# Designing a nanobody against maize BUNDLE SHEATH DEFECTIVE 2

The target is the chloroplastic protein BUNDLE SHEATH DEFECTIVE 2 from Zea mays.

Target sequence: ATENDQSAKKHQKVKSILCQDCEGNGAIVCTKCEGNGVNSVDYFEGRFKAGSLCWLCRGKREILCGNCNGAGFLGGFLSTFDETAQ

Starting nanobody, numbered sequentially rather than by an antibody scheme: QWQLVESGGGLVQAGGSLRLSCTASGFTISNIHLGWYRQTAGNEREWVALIDDRGDTYYADSVKGRFTISRDNAKNTVYLQMNSLKPEDTAVYYCTAYRTRGSRSGPGEYWGQGTPVTVSS

A model of the two together, with the target as the first chain:
Amino acid sequence: ATENDQSAKKHQKVKSILCQDCEGNGAIVCTKCEGNGVNSVDYFEGRFKAGSLCWLCRGKREILCGNCNGAGFLGGFLSTFDETAQ
Amino acid sequence: QWQLVESGGGLVQAGGSLRLSCTASGFTISNIHLGWYRQTAGNEREWVALIDDRGDTYYADSVKGRFTISRDNAKNTVYLQMNSLKPEDTAVYYCTAYRTRGSRSGPGEYWGQGTPVTVSS
């Protein structure tokens, strides 16, 4: 069931548009390690070594999608329905 | 749109100090890796300093002990305090912000326009 909010009649579902930047994943491949999770070279005069955890994603291999802020979709469950800006 | 604007450059005598500022608009600098680079004519940009998303700081060997990177999240500004300046520090200084939120269609990092620093002997 939907959350039955105290708001009387605005529990209607809305259409969500798939986030184009991450294709629904909420994350994209890390731009610095390209998904490897580790640095391929030394960065910043060796402050971050090749083979160590990627200095940007810290081993996660992904970073948050900035377009949807991690949601994977544009438009809200709670919007009054149904309109999402593209 | 993300923008970075540097200021504070100028002419200074060897041994002197300058404080560079870089103010961000369009995003907040908290939890972002931020850095400073410098460039002399005909050369590639040289890394100077980094402050990571957790607040840890790192410096190129050529400036360690003389330069300090810091940030003020309330002013959305990153700083480079440059002390004991030498003629070889003469360059155009650029600040950078590394995106910790990715977009397939956007750049991986943003750069300011640069602020020139000249250190005379």
């Amino acid at each position: 069931a939907t959350e039955n909010d105290q708001s009387a009649k605005k529990h209607q579902k809305v259409k969500s548009i798939l986030c184009q930047d991450c294709e629904g994943n909420g994350a994209i491949v890390c731009t610095k390690c390209e998904g490897n999770g580790v640095n391929s070279v030394d960065y910043f005069e060796g402050r971050f070594k090749a083979g160590s955890l990627c200095w940007l994603c810290r081993g996660k291999r992904e970073i948050l999608c900035g377009n949807c802020n991690g949601a994977g979709f544009l438009g809200g469950f709670l919007s009054t329905f149904d309109e999402t800006a593209q | 749109q993300w923008q970075l604007v540097e200021s504070g450059g100028g002419l200074v005598q060897a041994g002197g100090s300058l404080r560079l500022s870089c103010t961000a608009s369009g995003f907040t600098i908290s939890n972002i890796h931020l850095g400073w680079y410098r460039q002399t004519a005909g050369n590639e940009r040289e890394w100077v300093a980094l402050i990571d998303d957790r607040g840890d700081t790192y410096y190129a060997d050529s400036v360690k002990g003389r330069f300090t990177i810091s940030r003020d999240n309330a002013k959305n500004t990153v700083y480079l305090q440059m002390n004991s300046l030498k003629p070889e520090d003469t360059a155009v200084y650029y600040c950078t912000a590394y995106r910790t939120r990715g977009s397939r269609s956007g750049p991986g990092e943003y750069w300011g326009q640069g602020t020139p620093v000249t250190v005379s002997s």

All structures and binding effects here are model predictions, not experimental findings.

## CDR3 and CDR1

Would you expect R101Y+G102A to help this binder engage the target? No, predicted engagement is about the same. In CDR3, Tyr101 trades arginine's contacts with target Leu64 and Asn69 for packing against Cys65 and Gly66. Binder Ala102 meets target Thr31 but loses glycine's backbone hydrogen bonds to Leu64 and Gly66, so gains and losses may cancel. The starting design remains the parent, the best design so far, on which each variant is built.

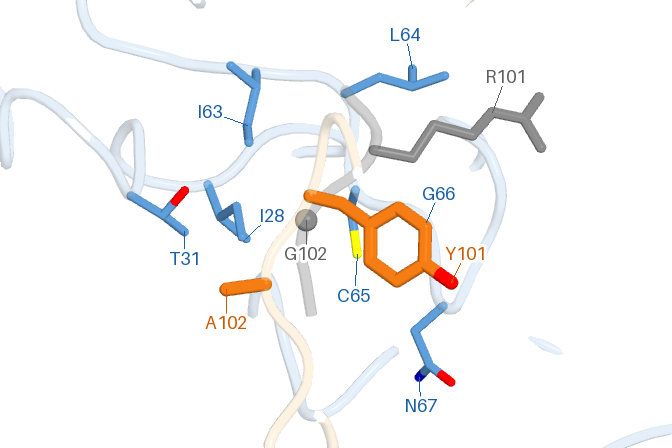
R101Y+G102A near target Thr31, Leu64 and Gly66, with old side chains gray, new ones orange and target residues blue. Each close-up shows one of several predicted models, with close polar atoms joined by dashes; only those that persist from model to model count as bonds in the text.

Does H33Y+R101Y+G102A weaken or strengthen binding? Neither; modelled binding is steady, and the parent stays. In CDR1, Tyr33 keeps histidine's contacts with target Trp55 and Leu56 and adds a hydrogen bond to Arg58. Binder Tyr101 lies against target Leu64 and Phe81, while binder Ala102 retains the backbone bonds and reaches target Ile28 and Ile63. Lost contacts with target Asn69 and Phe48 may offset these gains.

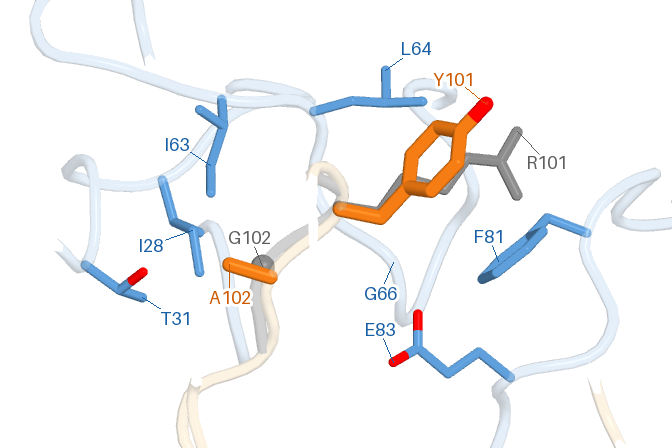
G102A and R101Y beside target Ile28, Ile63, Leu64 and Phe81.

What happens to binding in the S30R+R99A+R101Y+G102A variant? It is predicted to rise, and this becomes the parent. The contacts do not explain why: binder Arg30, Ala99 and Ala102 have no stable partner, and Tyr101 rests only on target Gly66. R101Y+G102A was neutral alone, which suggests a role for S30R or R99A, but neither is isolated.

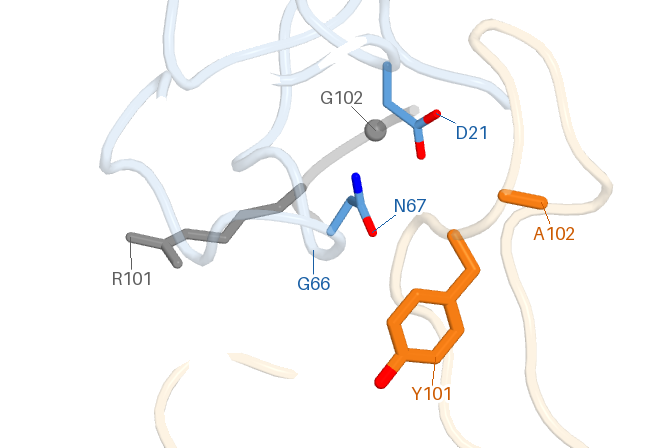
R101Y and G102A near target Asp21, Gly66 and Asn67, with the old binder overlaid on the new pose.

## Around target Arg58 and Asp21

Would you expect R54E+S103R to help? No, computed engagement seems unaffected, and neither replacement is kept. In CDR2, Glu54 turns a like-charge pairing with target Arg58 into a salt bridge. Binder Arg103 forms another with target Asp21, which serine only grazed. The cost of removing water from these charges may cancel their attraction.

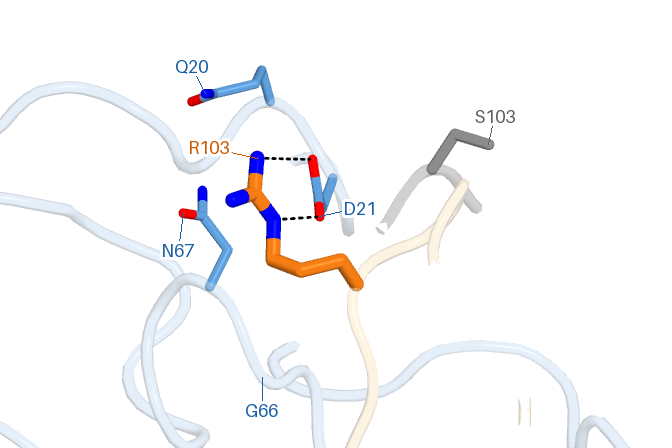
S103R near target Asp21 and Asn67, with the old binder overlaid on the new pose.

Does T100Q+R104Q weaken or strengthen binding? It weakens predicted binding, so the parent stands. Binder Thr100 packs against target Ile63 and hydrogen-bonds to Leu64 and Gly66, whereas glutamine makes only a backbone bond with Leu64. Binder Gln104 engages target Asp21 more closely than arginine did, but binder Asp52 loses its salt bridge to target Arg58. Either loss could contribute.

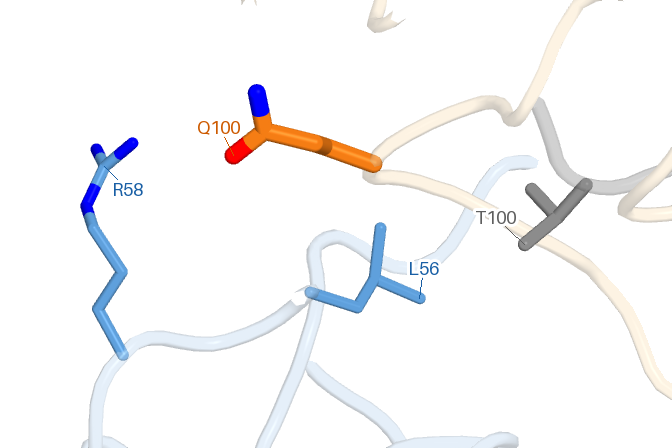
T100Q with target Leu56 and Arg58, the old binder overlaid on the new pose.

What happens to binding with H33W+R54W? It likely stays put, by prediction, and the pair is dropped. Binder Trp33 spreads across target Phe48, Trp55, Leu56 and Arg58 but gives up histidine's hydrogen bond to the Trp55 backbone. Binder Trp54 still leans on target Arg58, now without a like charge. Broader packing may merely repay the lost bond.

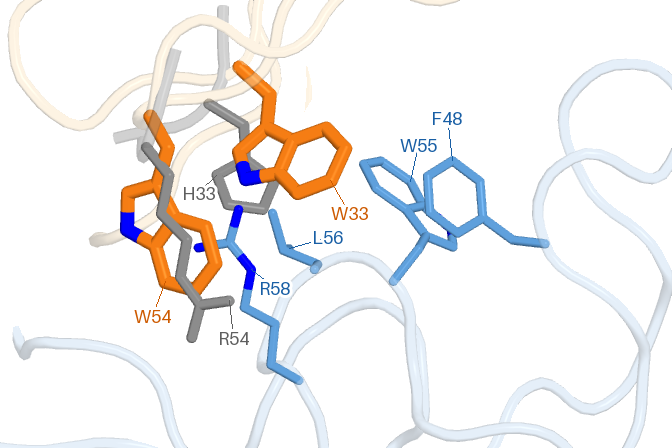
H33W+R54W beside target Phe48, Trp55, Leu56 and Arg58.

## The loop margins

Would you expect D56E to help the binder engage? No, modelled engagement hardly changes, and the parent is retained. Neither acid at binder position 56 holds a lasting target contact, and small contact gains in CDR3 bring no evident benefit.

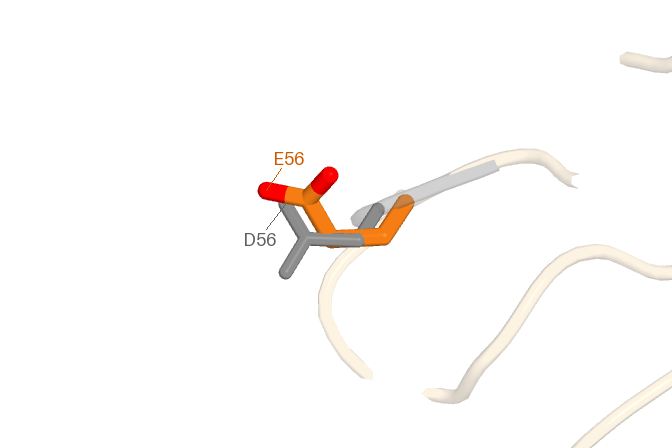
D56E, with no target residue near enough to draw.

Does I32F+D56E+G106E weaken or strengthen binding? It strengthens it in the prediction, and all three carry forward. None of these positions touches the target steadily, before or after, although binder Ala102 now nestles against target Ile28 and Ile63. An indirect effect on loop shape is plausible, but no single replacement can be credited.

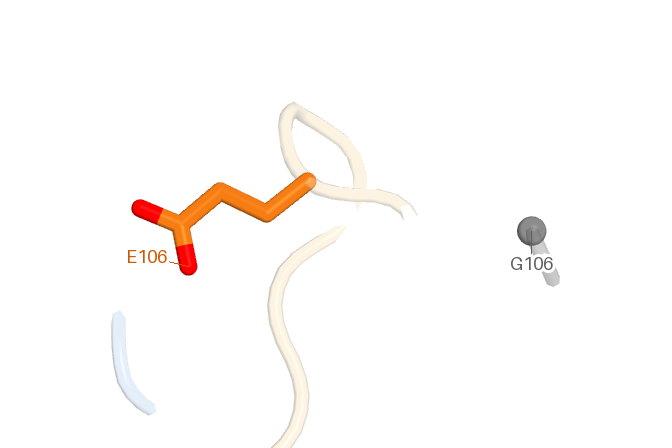
G106E, with the old binder overlaid on the new pose and no target residue near enough to draw.

## Around target Leu64 and Trp55

What happens to binding in the Y101R variant? It is expected to hold level, so tyrosine stays. Binder Arg101 covers target Leu64 and Gly66 as tyrosine does and adds a hydrogen bond to Asn69. A long aliphatic stem and an aromatic ring seem to serve about equally here.

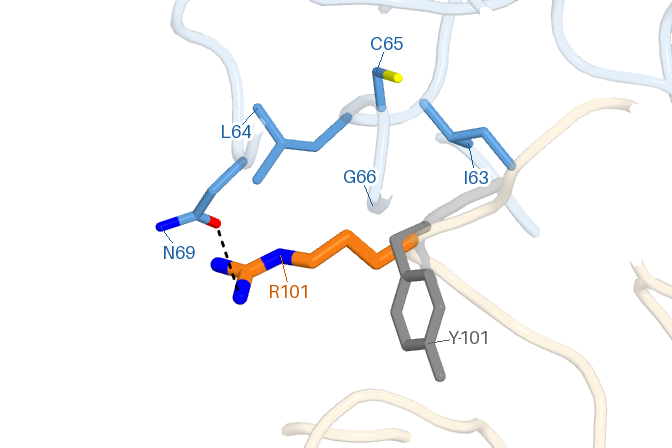
Y101R near target Leu64, Gly66 and Asn69.

Would you expect H33Y alone to help? Yes, it is predicted to help, and it joins the parent. Binder Tyr33 preserves the packing and hydrogen bond with target Trp55, adds packing against Leu56 and hydrogen-bonds to Arg58. A longer aromatic side chain with a hydroxyl appears to suit this partly greasy, partly polar patch. Its earlier neutral showing alongside other replacements suggests that context matters.

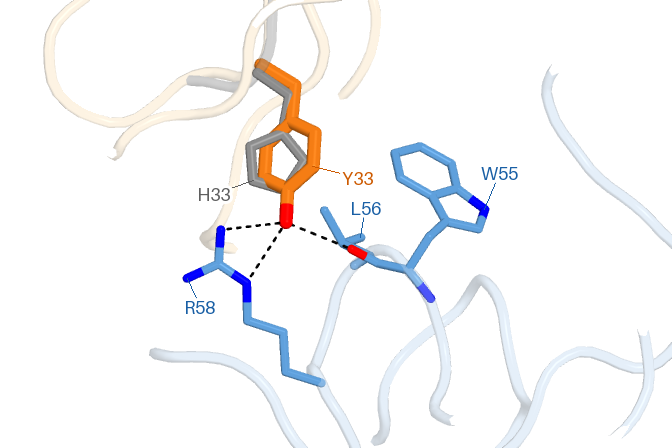
H33Y beside target Trp55, Leu56 and Arg58.

Does Y33F+Y58F+Y101R+A102G weaken or strengthen binding? It probably weakens modelled binding and is set aside. Binder Phe33 lacks tyrosine's hydrogen bonds to target Trp55 and Arg58, and binder Gly102 loses alanine's packing against target Ile28 and Ile63. Binder Phe58 keeps the existing contacts. The losses may outweigh new salt bridges from binder Arg30 and Arg101 to target Asp82.

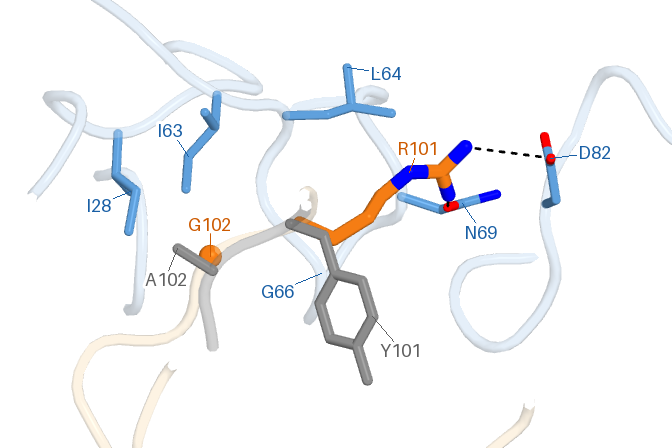
A102G and Y101R near target Ile28, Ile63, Asn69 and Asp82.

## Around target Phe48 and Gly66

What happens to binding with Y58I+T100L+A102H+S103R? Predicted binding slips slightly, leaving the parent unchanged. Binder Ile58, Leu100, His102 and Arg103 gain contacts with target Phe44, Leu56, Thr31 and Gly66, respectively. However, binder Leu50, Tyr98 and residue 102 part from target Phe48, Phe44 and Ile63, respectively. The new side chains may disturb established packing.

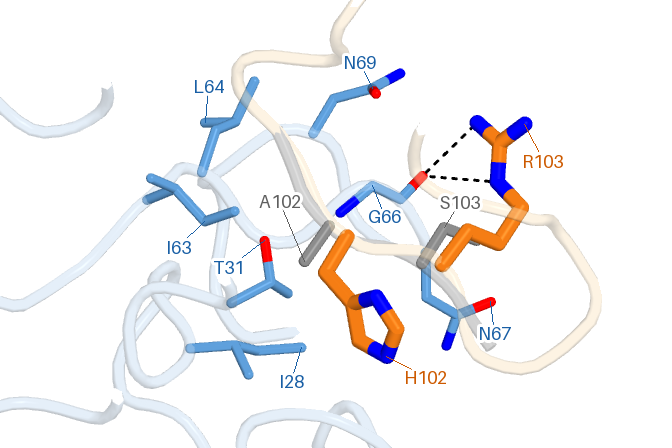
A102H and S103R near target Ile28, Thr31 and Gly66.

Would you expect Y58F+S103T to help? Yes, computed engagement improves, and this variant becomes the parent. The contacts give no explanation: binder Phe58 still lies against target Arg47 and Phe48, and binder Thr103 against target Gly66. The tyrosine hydroxyl seems dispensable, and branched threonine may steady the loop, but their contributions cannot be separated.

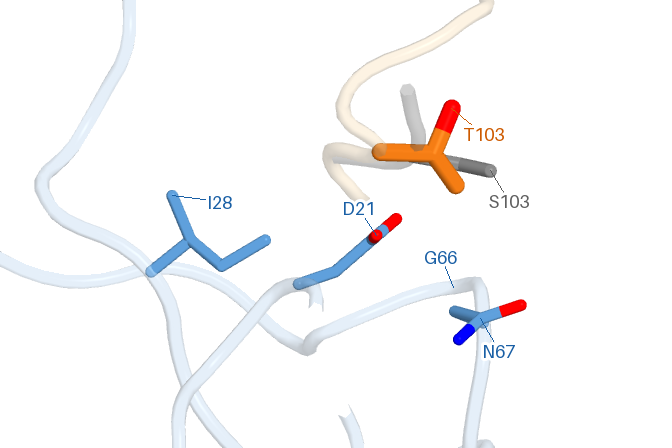
S103T near target Asp21, Gly66 and Asn67.

Does T103G weaken or strengthen binding? It weakens predicted binding greatly, so threonine stays. Binder Gly103 loses the packing against target Gly66 and only brushes Asp21, while binder Tyr98 leaves target Phe44. Variants with serine or arginine here suffer no comparable drop, suggesting that a side chain is needed for contact or to restrain the loop.

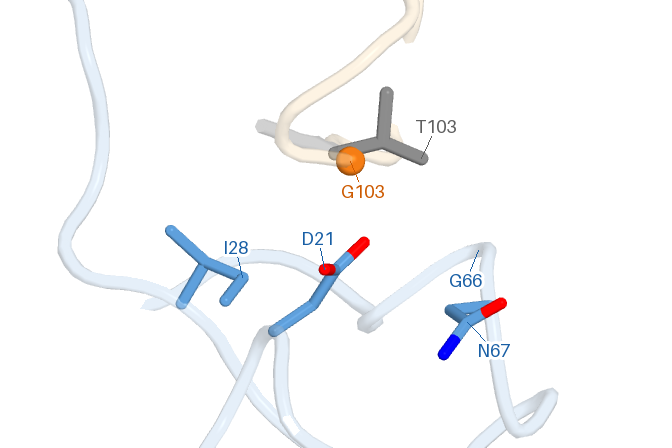
T103G near target Asp21, Ile28 and Gly66.

## Polar contacts of CDR2 and CDR3

What happens to binding in the Y33I+D52S+R104N variant? It is expected to fall, and the parent stands. Binder Ile33 keeps tyrosine's packing without its hydrogen bonds, and binder Ser52 forfeits the salt bridge to target Arg58, although binder Glu56 forms one instead. Binder Asn104 still contacts target Asp21 but no longer reaches Gln20. Any of these polar losses could matter.

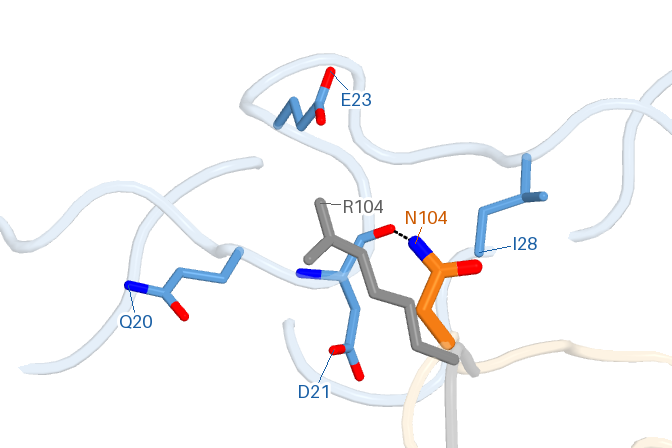
R104N near target Gln20, Asp21 and Glu23.

Would you expect D52Q+A99V+R104Y to help? No, it is predicted to hinder engagement severely and is not kept. Binder Gln52 reduces the salt bridge with target Arg58 to a hydrogen bond, and binder Tyr104 loses arginine's hold on target Gln20 and Asp21. Binder Val99, like alanine, makes only glancing contact, while binder Tyr33 loses its bond to target Trp55. The damage may therefore be spread across several loops.

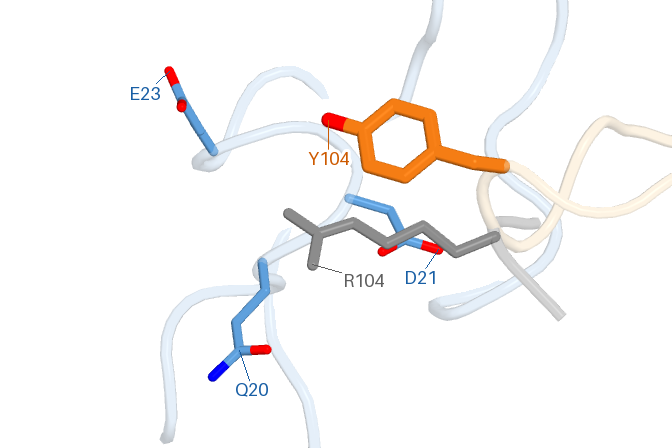
R104Y near target Gln20, Asp21 and Glu23.

## The whole interface

The best design is the Y58F+S103T variant, predicted to bind far better than the starting nanobody. Altogether it carries S30R+I32F+H33Y+D56E+Y58F+R99A+R101Y+G102A+S103T+G106E.

Final sequence: QWQLVESGGGLVQAGGSLRLSCTASGFTIRNFYLGWYRQTAGNEREWVALIDDRGETFYADSVKGRFTISRDNAKNTVYLQMNSLKPEDTAVYYCTAYATYATRSEPGEYWGQGTPVTVSS

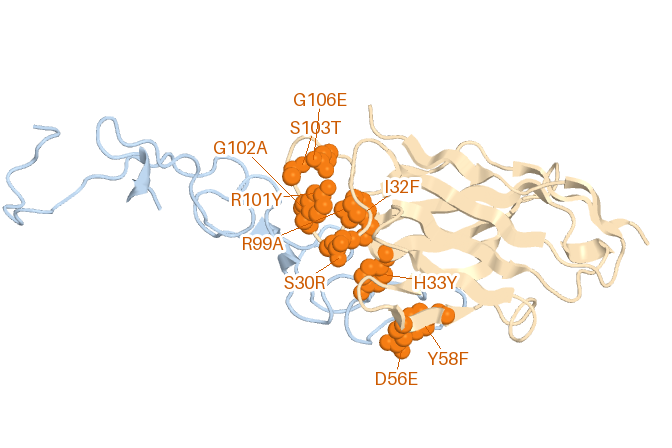
The final complex, with the target pale blue, the binder pale orange and side chains that differ from the start as orange spheres.

The predictions favor aromatic and hydrophobic cover for target Phe44, Phe48 and Trp55, supplied by binder Trp47, Leu50, Phe58 and Tyr98. At binder position 33 they favor tyrosine, which both packs and hydrogen-bonds. Acids meet the target's positive charges: binder Asp52 and Asp53 pair with target Arg58, binder Asp61 with target Arg47, and binder Glu109 with target Lys32.

In CDR3, the favored arrangement has tyrosine or arginine at 101, a small alanine at 102 whose backbone bonds to target Leu64 and Gly66, threonine at 103, and arginine at 104 reaching target Gln20 and Asp21.

The clearest thing to avoid is glycine at binder position 103. Combined replacements also caution against losing the binder's Tyr33 hydroxyl, Asp52 charge, Thr100 or Arg104. Extra salt bridges or bulk do not reliably improve predicted binding.